Designing an antibody against a Shewanella woodyi DUF4274 protein

A tryptophan lies at the heart of this site on the DUF4274 domain-containing protein of Shewanella woodyi, among aromatic, aliphatic and acidic neighbours. The structures and effects described here come from a structural model and are plausible but untested predictions.

The target sequence: MNQYKFIEMICYELEDHDEAISLVKTLDSSALLYELLDHYNWDDGFGVPIAVANHPCCEVAIAQKLYWLAAADYWYESEEEVNIYNKEHFNFSKLISQRLLAGYYEVGSLSHAEYFSQVQLYKFKKQGFPDVFYQPVVGTKSKQHRQP

The starting antibody Fv: VH: QVQLPESGPRLVKPSETLSLTCSVSGESISNSKYAWTWIRQHPGKGLEWIGNIYYTGSTDYSPSLKTRLTISIDTSKNQFYLRLNSATAADTAVYYCARGRIRRLSLDLYVHSLDVWGQGTTVTVSS VL: DIVMTQSPLSLPVTPGEPASISCRSSQSRLEPGLGILVDWYLQKPGQSPQLLIYLNSVRFSGVPDRFSGSGSGTYFTLKISRVEAEDVGVYYCMQGINDSITFGQGTKVEIK

Predicted starting complex, target first:
């Protein structure tokens, strides 16, 4: 089966979240994970995003994309109490933030850059907002392996 | 199987209120997956978005029409409505209702795709 | 507001030939994490519009595979690999992010 068809199933066809998570695990390239995130409906919950974050092919570029799609910056230095309504968002934001800060993911073949205005970039630098969250990721022609 | 017939007066006098009804059949209008949308098309022109309503009663309005526009919903009748006050000849158009499938593509962003359309009804604003 | 600009506005075609329609957005993105995402609609003569492609590239149910969409940033394309007589009508691109929906002007495709 065409792996792009699996993305269509995950994002548009399957109603069973556990089946969607299982199908993510069968994807065999970082490019497919990256493409999946352009189509994923976050109303379906954090199960698929977690599966992408845990996927062996996940790279820094994918993790940075996840960080912003999930609005994980909401929790940066936040004092908001965690409750039953926001705990999944908090837990995912913590996971992806901590992994990016720790260098858990490797730079691979993918590039990724979030768009920010010059004012936003200046504020990030002045606040000490971690570079790994917002600085462009430049991919390489060959996959590099990083130690955890 | 989902159908969205539009109904209402086909002739409206200038300064009067243009009022249309969209009747949803084949599914419940009370569904968080969808927005209920009005679009119009002026004679010989392209499509123009008017506004959305959600089953909660929340609305999104086109900035150009916002001051004259009211969209409302009655979930018990499975209908939503368009009211456009102070009609002018510039409001002459074919009016469509549509179902917008909502997808949340990030925690801050969602998109609409208009996957079911009504047949359209022509409204003429003329003396 | 995001302005969607289509090109060409009129596209005469011969059946069996490919066709390509472009759409440009006035902005490359609204928020971090997502670029502009475009739908394509076809309004056949005397009919209501119908959804063909959503999220830049995903074919809607029942849409033939001769239709394909692509694009990113500010530039988006609908392609028909082999035009058929039933493909005539006006094609619209659309963006529908958050509380705003904007259509392109339309591209009229007709048999020459």
């Amino acid at each position: 089966m065409n792996q792009y068809k699996f993305i269509e199933m995950i994002c548009y066809e399957l109603e069973d979240h556990d089946e969607a998570i299982s199908l993510v695990k069968t994807l065999d390239s970082s490019a497919l994970l990256y493409e999946l995130l352009d189509h994923y409906n976050w109303d379906d919950g954090f199960g698929v995003p977690i599966a992408v974050a845990n996927h062996p092919c996940c790279e820094v570029a994918i993790a940075q994309k996840l960080y912003w799609l999930a609005a994980a910056d909401y929790w940066y230095e936040s004092e908001e109490e965690v409750n039953i309504y926001n705990k999944e968002h908090f837990n995912f934001s913590k996971l992806i933030s901590q992994r990016l800060l720790a260098g858990y993911y490797e730079v691979g073949s993918l590039s990724h850059a979030e768009y920010f205005s010059q004012v936003q970039l200046y504020k990030f630098k002045k606040q000490g907002f971690p570079d790994v969250f917002y600085q462009p990721v430049v991919g390489t022609k060959s996959k590099q392996h990083r130690q955890p | 199987q989902v159908q969205l017939p539009e109904s209402g007066p086909r002739l409206v006098k200038p300064s009067e209120t243009l009022s249309l009804t969209c009747s949803v059949s084949g599914e419940s209008i009370s569904n968080s997956k969808y927005a209920w949308t009005w679009i119009r098309q002026h004679p010989g022109k392209g499509l123009e978005w008017i506004g959305n309503i959600y089953y909660t009663g929340s609305t999104d309005y086109s900035p150009s029409l916002k001051t004259r526009l009211t969209i409302s919903i009655d979930t018990s009748k499975n209908q939503f409505y368009l009211r456009l006050n102070s009609a002018t000849a510039a409001d002459t158009a074919v009016y469509y209702c549509a179902r917008g499938r909502i997808r949340r593509l990030s925690l801050d962003l969602y998109v609409h795709s208009l996957d079911v359309w009504g047949q359209g009804t022509t409204v003429t604003v003329s003396s | 507001d995001i302005v969607m600009t289509q090109s060409p506005l009129s596209l005469p075609v011969t059946p069996g030939e490919p066709a390509s329609i472009s759409c440009r957005s006035s902005q490359s993105r609204l928020e971090p994490g997502l670029g502009i995402l475009v739908d394509w609609y076809l309004q056949k003569p005397g009919q209501s519009p119908q959804l063909l492609i959503y999220l830049n590239s995903v074919r809607f149910s029942g849409v033939p595979d001769r239709f394909s969409g692509s694009g990113s940033g500010t530039y988006f394309t609908l392609k028909i690999s082999r035009v058929e007589a039933e493909d005539v009508g006006v094609y619209y691109c659309m963006q529908g992010i958050n509380d705003s929906i904007t259509f392109g002007q339309g591209t009229k495709v007709e048999i020459k």

Binder residues are marked HC (heavy chain) or LC (light chain), and unmarked residues belong to the target. Numbering runs sequentially along each chain. Each candidate is made from and compared with the template, the best design so far.

Initially, CDR-H3 lies across Trp42, CDR-L1 reaches Trp68 and the loop around Tyr115, and residues in and beside CDR-L2 cover Tyr12.

What happens when CDR-H3 takes HC Leu105 to Met? The modelled interface improves, and this candidate becomes the template. The leucine makes a backbone hydrogen bond to Trp42, whereas methionine rests against His39, which its flexible, unbranched chain may fit more easily.

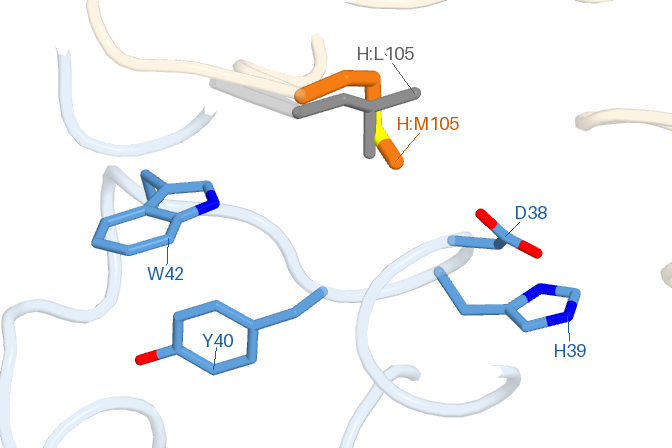
HC Leu105 to Met near His39 and Trp42, with the old side chain gray, the new one orange and target residues blue. Each close-up shows one of several predicted models, with close polar atoms joined by dashes; the text counts only contacts that most of the models share.

How does LC Arg29 to Trp fare in CDR-L1? Predicted binding is much weaker. Arginine lies against Tyr115, but with tryptophan the antibody cannot be placed reliably. The rigid double ring may be too bulky here.

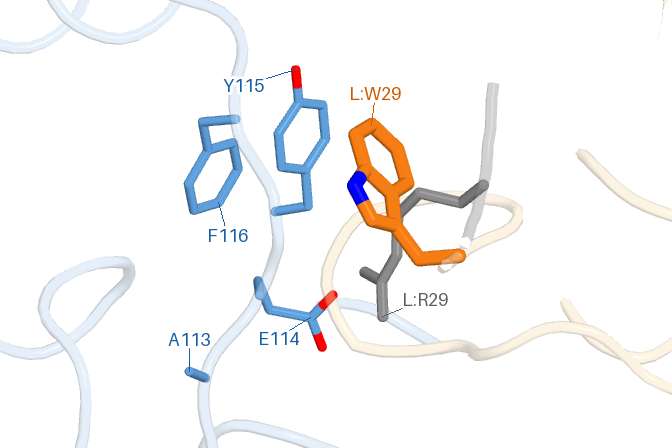
LC Arg29 to Trp near Tyr115 and Phe116.

What about HC Arg103 to Lys with LC Pro32 to Ile? The pair is predicted to be highly damaging. In the template, arginine grazes Tyr12 and Asn41 while proline meets Phe116. The candidate has no dependable binding arrangement, and either substitution could be responsible.

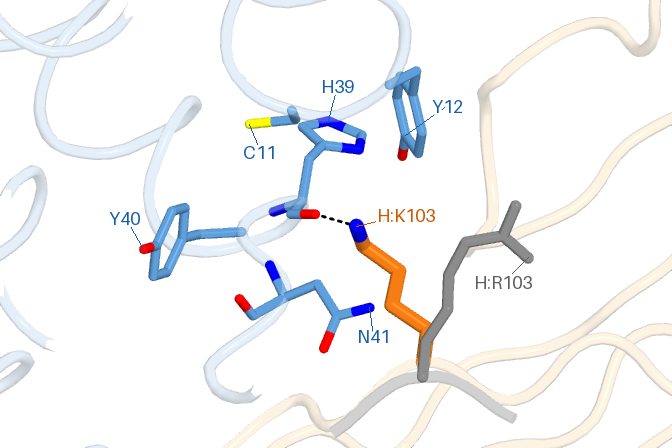
HC Arg103 to Lys near Tyr12 and Asn41.

What does HC Met105 to Ile do? The modelled interface deteriorates sharply. Methionine's contact with His39 gives way to an uncertain complex. Isoleucine branches next to the backbone, unlike methionine or leucine, and may strain the loop.

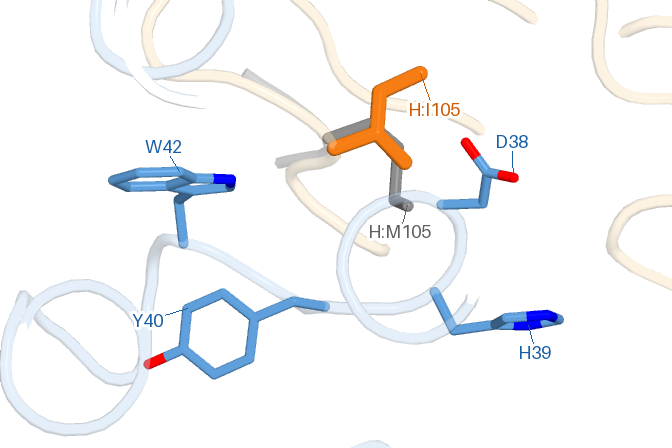
HC Met105 to Ile near His39 and Trp42.

How do LC Gly33 to Leu and LC Leu34 to Phe fare together? This is a far poorer predicted binder, with no settled placement. In the template, the glycine backbone hydrogen-bonds to Glu114 and the leucine touches Leu69. Enlarging both may overcrowd CDR-L1.

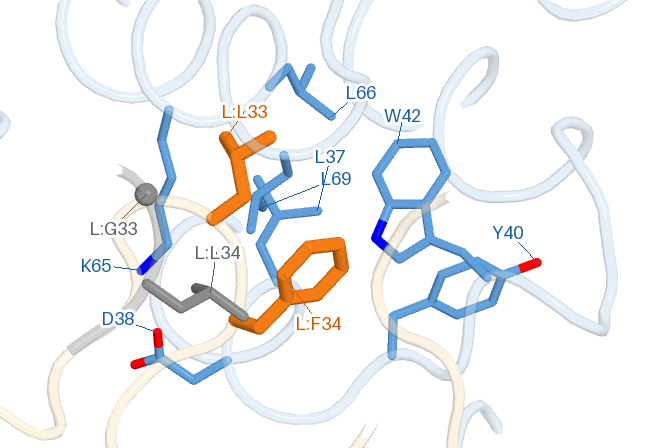
LC Gly33 to Leu and LC Leu34 to Phe near Lys65 and Leu69.

What follows from HC Ile102 to Pro, HC Arg103 to Val and HC Arg104 to Lys? They are expected to reduce affinity greatly, and no trustworthy complex emerges. The first two original residues only skim the target. HC Arg104, however, makes backbone hydrogen bonds with Asn41 and Trp42, leans on Trp42 and forms a salt bridge with Asp43. Lysine keeps the charge, but the combined substitutions may distort this stretch.

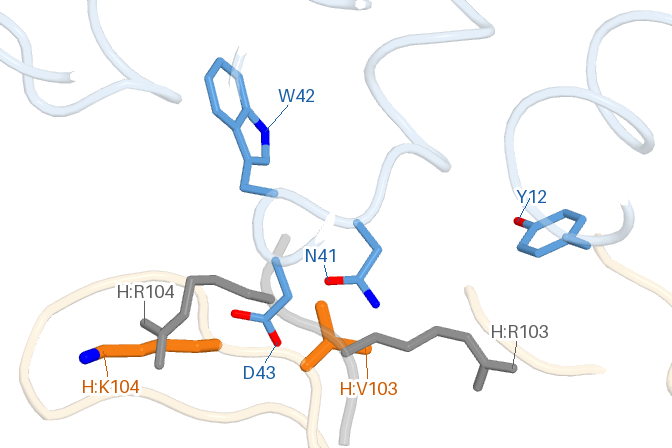
HC Arg104 to Lys and HC Arg103 to Val near Tyr12, Trp42 and Asp43.

What of HC Arg101 to Phe, LC Tyr54 to Gly and LC Val58 to Gln? Predicted binding is far weaker, and the new contacts are uncertain. The arginine only brushes Asn41, while the framework tyrosine and CDR-L2 valine both sit against Tyr12. Stripping that hydrophobic cover is one plausible cause.

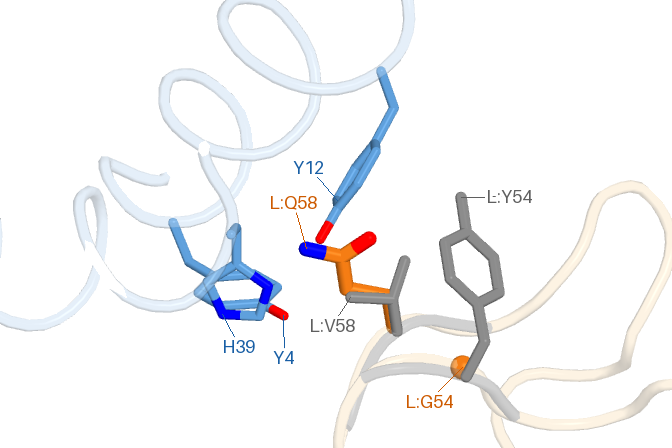
LC Val58 to Gln and LC Tyr54 to Gly near Tyr12 and His39.

How does the template respond to HC Arg104 to Trp, HC Ser106 to Val and LC Val58 to Ile? The modelled interface deteriorates severely, leaving no reliable arrangement. Tryptophan cannot replace the salt bridge to Asp43, and the other substitutions add bulk beside Leu69 and Tyr12, respectively. Their separate costs are unknown.

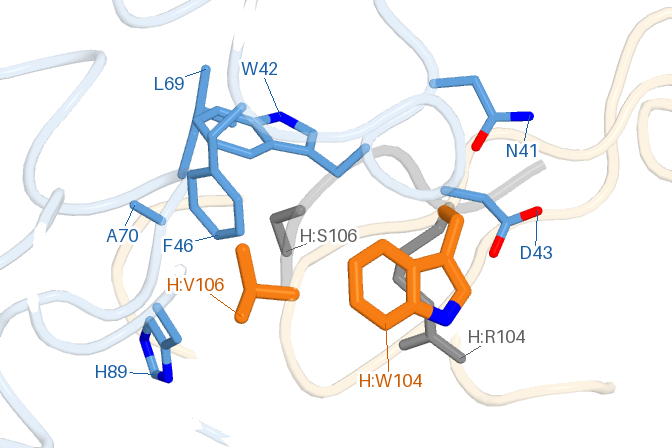
HC Arg104 to Trp and HC Ser106 to Val near Trp42, Asp43 and Leu69.

What comes of LC Pro32 to Lys with LC Leu55 to Val? The pair is predicted to be advantageous, and both enter the template. Proline's packing against Phe116 gives way to glancing lysine contacts with Trp68, Asp73, Glu114 and Gln120. Valine only grazes Tyr12 and His39, where leucine rested on Tyr12, and HC Arg103 now settles against that tyrosine. Lysine may suit its acidic surroundings, although neither substitution is tested alone. The gain comes despite HC Asp108 approaching the like-charged Asp73.

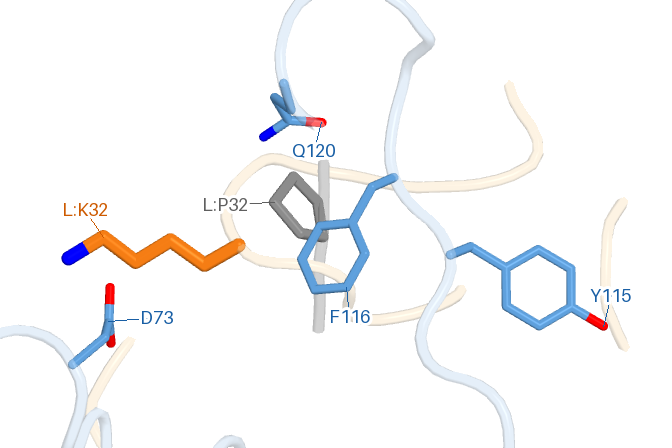
LC Pro32 to Lys near Asp73, Phe116 and Gln120.

What is the effect of HC Ser106 to Ala? It is expected to reduce affinity substantially. Serine rests on Leu69, but alanine holds no steady contact and the antibody shifts. LC Arg29 leaves Tyr115, and HC Asp108 moves away from Asp73. The hydroxyl may help maintain the loop's shape.

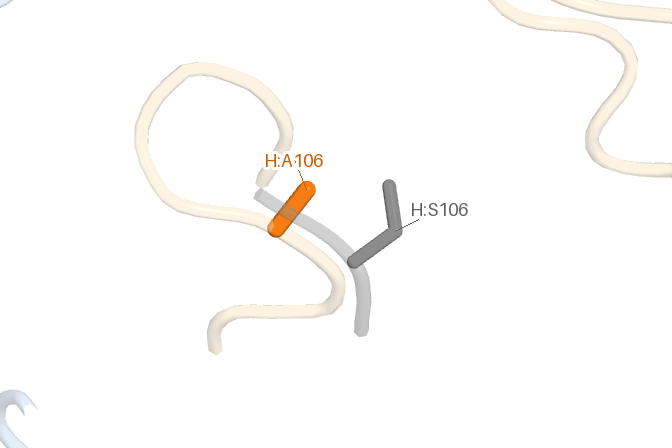
HC Ser106 to Ala in close-up.

What if HC Met105 to Leu accompanies LC Arg29 to Leu? Predicted binding is weaker. The LC leucine still meets Tyr115, while the HC leucine trades His39 packing for its earlier backbone bond to Trp42. This fits a preference for methionine, though the LC substitution may contribute.

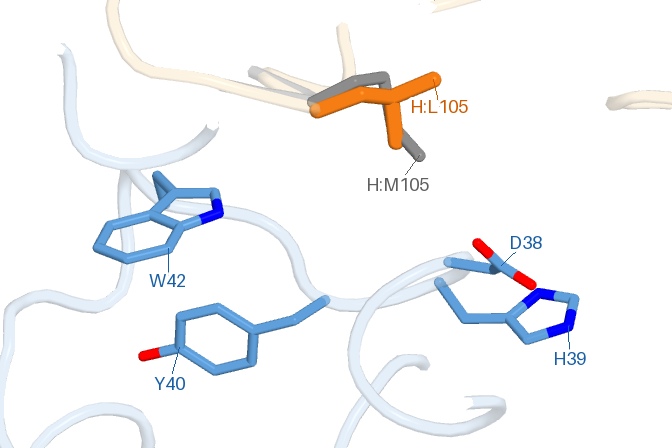
HC Met105 to Leu near His39 and Trp42.

How do HC Arg103 to Phe, HC Leu107 to Arg and LC Arg29 to Phe play out? The candidate is a much poorer predicted binder and cannot be positioned with confidence. The original arginines contact Tyr12 and Tyr115. HC Leu107 nestles among Trp42, Phe46, Ala70 and His89, sharing a backbone hydrogen bond with Leu69. Burying a charge in that largely nonpolar pocket is probably costly, though its effect is not isolated.

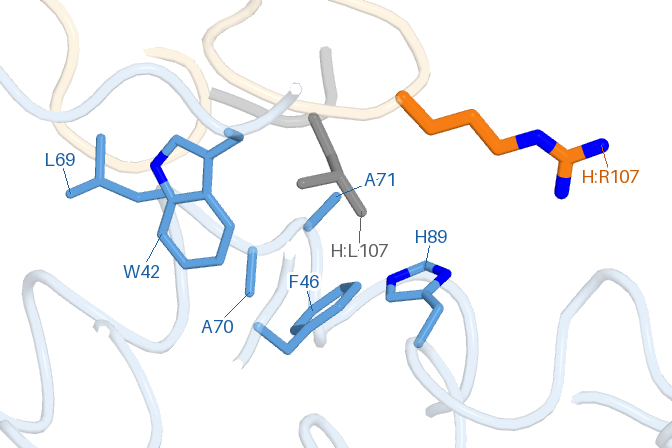
HC Leu107 to Arg near Trp42, Phe46, Ala70 and His89.

What happens when HC Ser106 to Ala joins LC Ser28 to Pro and LC Tyr54 to Phe? They are predicted to be tolerated, with essentially no change, so the template stays. This time alanine keeps the Leu69 contact, suggesting that its effect depends on context. Proline lies against Tyr115, which the LC serine only brushes, and phenylalanine retains Tyr12. Elsewhere LC Val58 gains His39, LC Arg29 loses Tyr115, and HC Asp108 leaves Asp73.

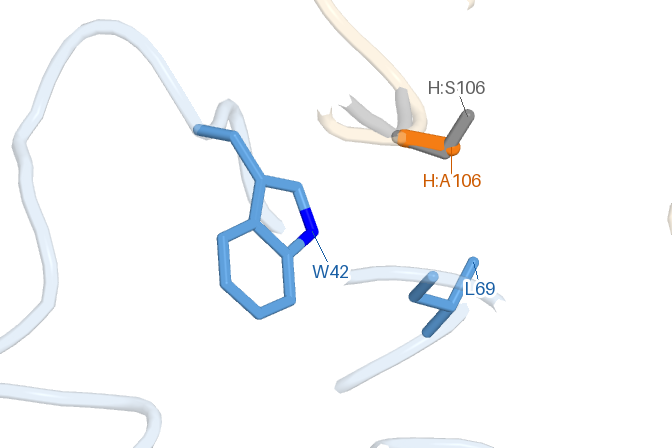
HC Ser106 to Ala near Trp42 and Leu69.

What does LC Gly33 to Leu do alone? It is predicted to be very damaging. Glycine now sits lightly against Glu114, Tyr115 and Phe116, yet leucine leaves no credible complex. The position probably needs glycine's small size or backbone freedom, so light contact need not mean spare room.

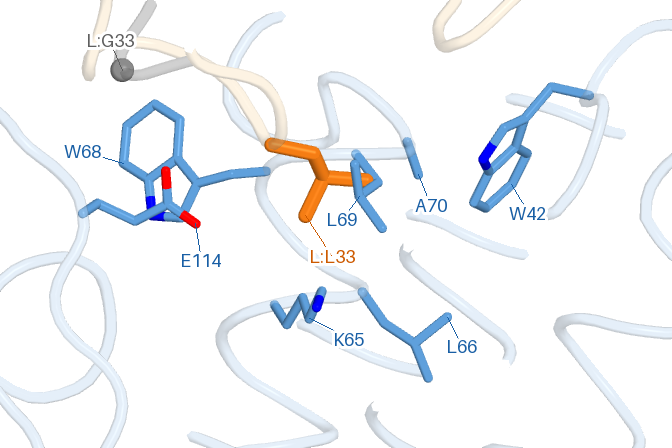
LC Gly33 to Leu near Lys65, Trp68 and Glu114.

What about LC Ser28 to Pro, LC Glu31 to Ala and LC Tyr54 to Phe? Predicted binding is stronger, and all three join the template. Glutamate has no lasting contact, whereas alanine tucks against Trp68 and Phe116 and forms a backbone-to-backbone hydrogen bond with Tyr115. Proline again meets Tyr115, and phenylalanine keeps Tyr12. LC Leu30 gains Tyr115 and Phe116, and the LC Gly33 backbone bonds to Lys65, while LC Arg29 leaves Tyr115 and HC Asp108 leaves Asp73. A small, uncharged side chain may let CDR-L1 sit closer, but alanine is not tested alone.

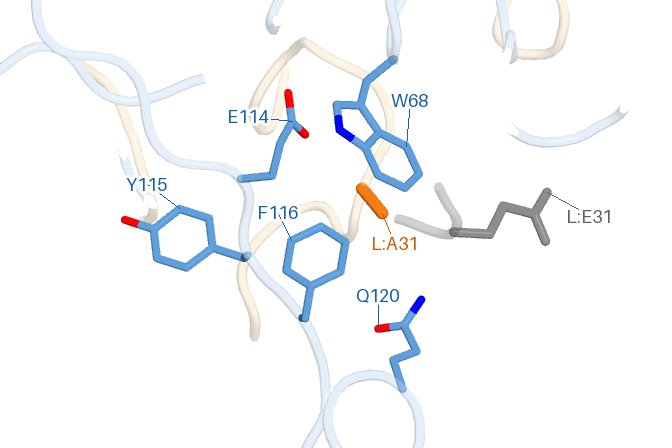
LC Glu31 to Ala near Trp68, Tyr115 and Phe116.

Where do HC Ser106 to Ile, LC Lys32 to Leu and LC Phe54 to Leu lead? The modelled interface deteriorates drastically, and the antibody's position becomes unclear. In the template, serine touches Leu69, lysine has a backbone hydrogen bond to Glu114, and phenylalanine covers Tyr12. Crowding, lost charge or the missing ring could each contribute.

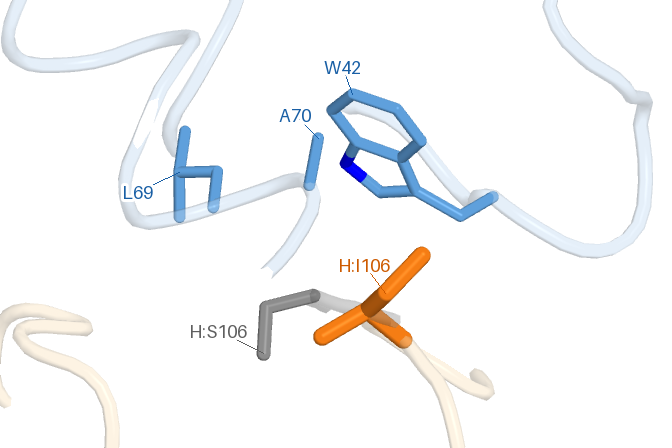
HC Ser106 to Ile near Trp42, Leu69 and Ala70.

How do HC Asn31 to Ser, HC Met105 to Leu and HC Ser106 to Ala fare? This is a poorer predicted binder. Neither residue at the CDR-H1 position steadily engages the target, leucine retains His39, and alanine retains Leu69. The contacts do not explain the decline.

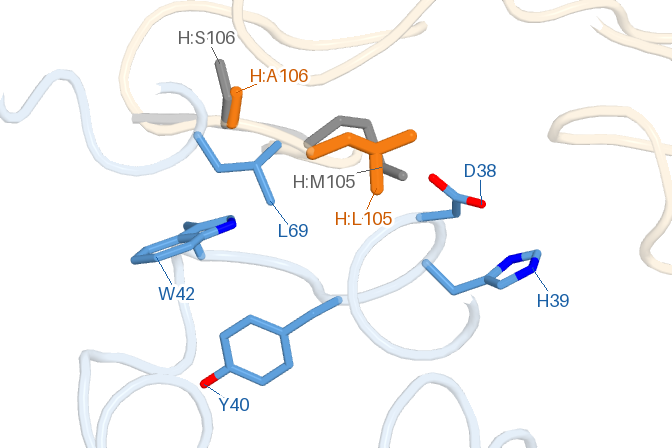
HC Met105 to Leu and HC Ser106 to Ala near His39 and Leu69.

The best design is a far better predicted binder than the start, with a confidently modelled interface. It carries HC Leu105 to Met, LC Ser28 to Pro, LC Glu31 to Ala, LC Pro32 to Lys, LC Tyr54 to Phe and LC Leu55 to Val.

Its sequence: VH: QVQLPESGPRLVKPSETLSLTCSVSGESISNSKYAWTWIRQHPGKGLEWIGNIYYTGSTDYSPSLKTRLTISIDTSKNQFYLRLNSATAADTAVYYCARGRIRRMSLDLYVHSLDVWGQGTTVTVSS VL: DIVMTQSPLSLPVTPGEPASISCRSSQPRLAKGLGILVDWYLQKPGQSPQLLIFVNSVRFSGVPDRFSGSGSGTYFTLKISRVEAEDVGVYYCMQGINDSITFGQGTKVEIK

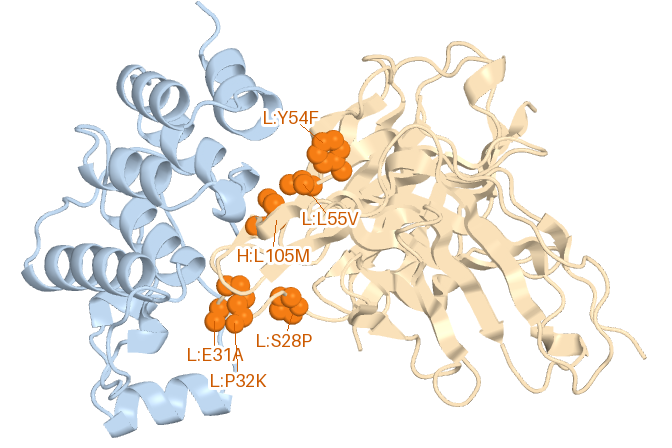
The whole complex, with the target pale blue, the binder pale orange and substituted side chains as orange spheres.

The predictions favor a CDR-H3 anchored around Trp42, with HC Arg104 pairing with Asp43, unbranched HC Met105 against His39, small HC Ser106 beside Leu69 and hydrophobic HC Leu107 in the Phe46 pocket. They favor a close-fitting CDR-L1, where nonpolar LC Pro28, LC Leu30 and LC Ala31 cover the patch of Trp68, Tyr115 and Phe116. Alongside them, LC Lys32 and LC Gly33 make backbone bonds to Glu114, and LC Leu34 meets Asp38 and Leu69. Tyr12 is covered by an aromatic ring at LC position 54, together with LC Val58 and HC Arg103.

Single substitutions argue against tryptophan at LC position 29, bulk at LC position 33 and branching next to the backbone at HC position 105, and they make losing the HC Ser106 hydroxyl look risky. Combined substitutions suggest, less certainly, avoiding replacement of HC Arg104, charge at HC position 107 and loss of the ring facing Tyr12.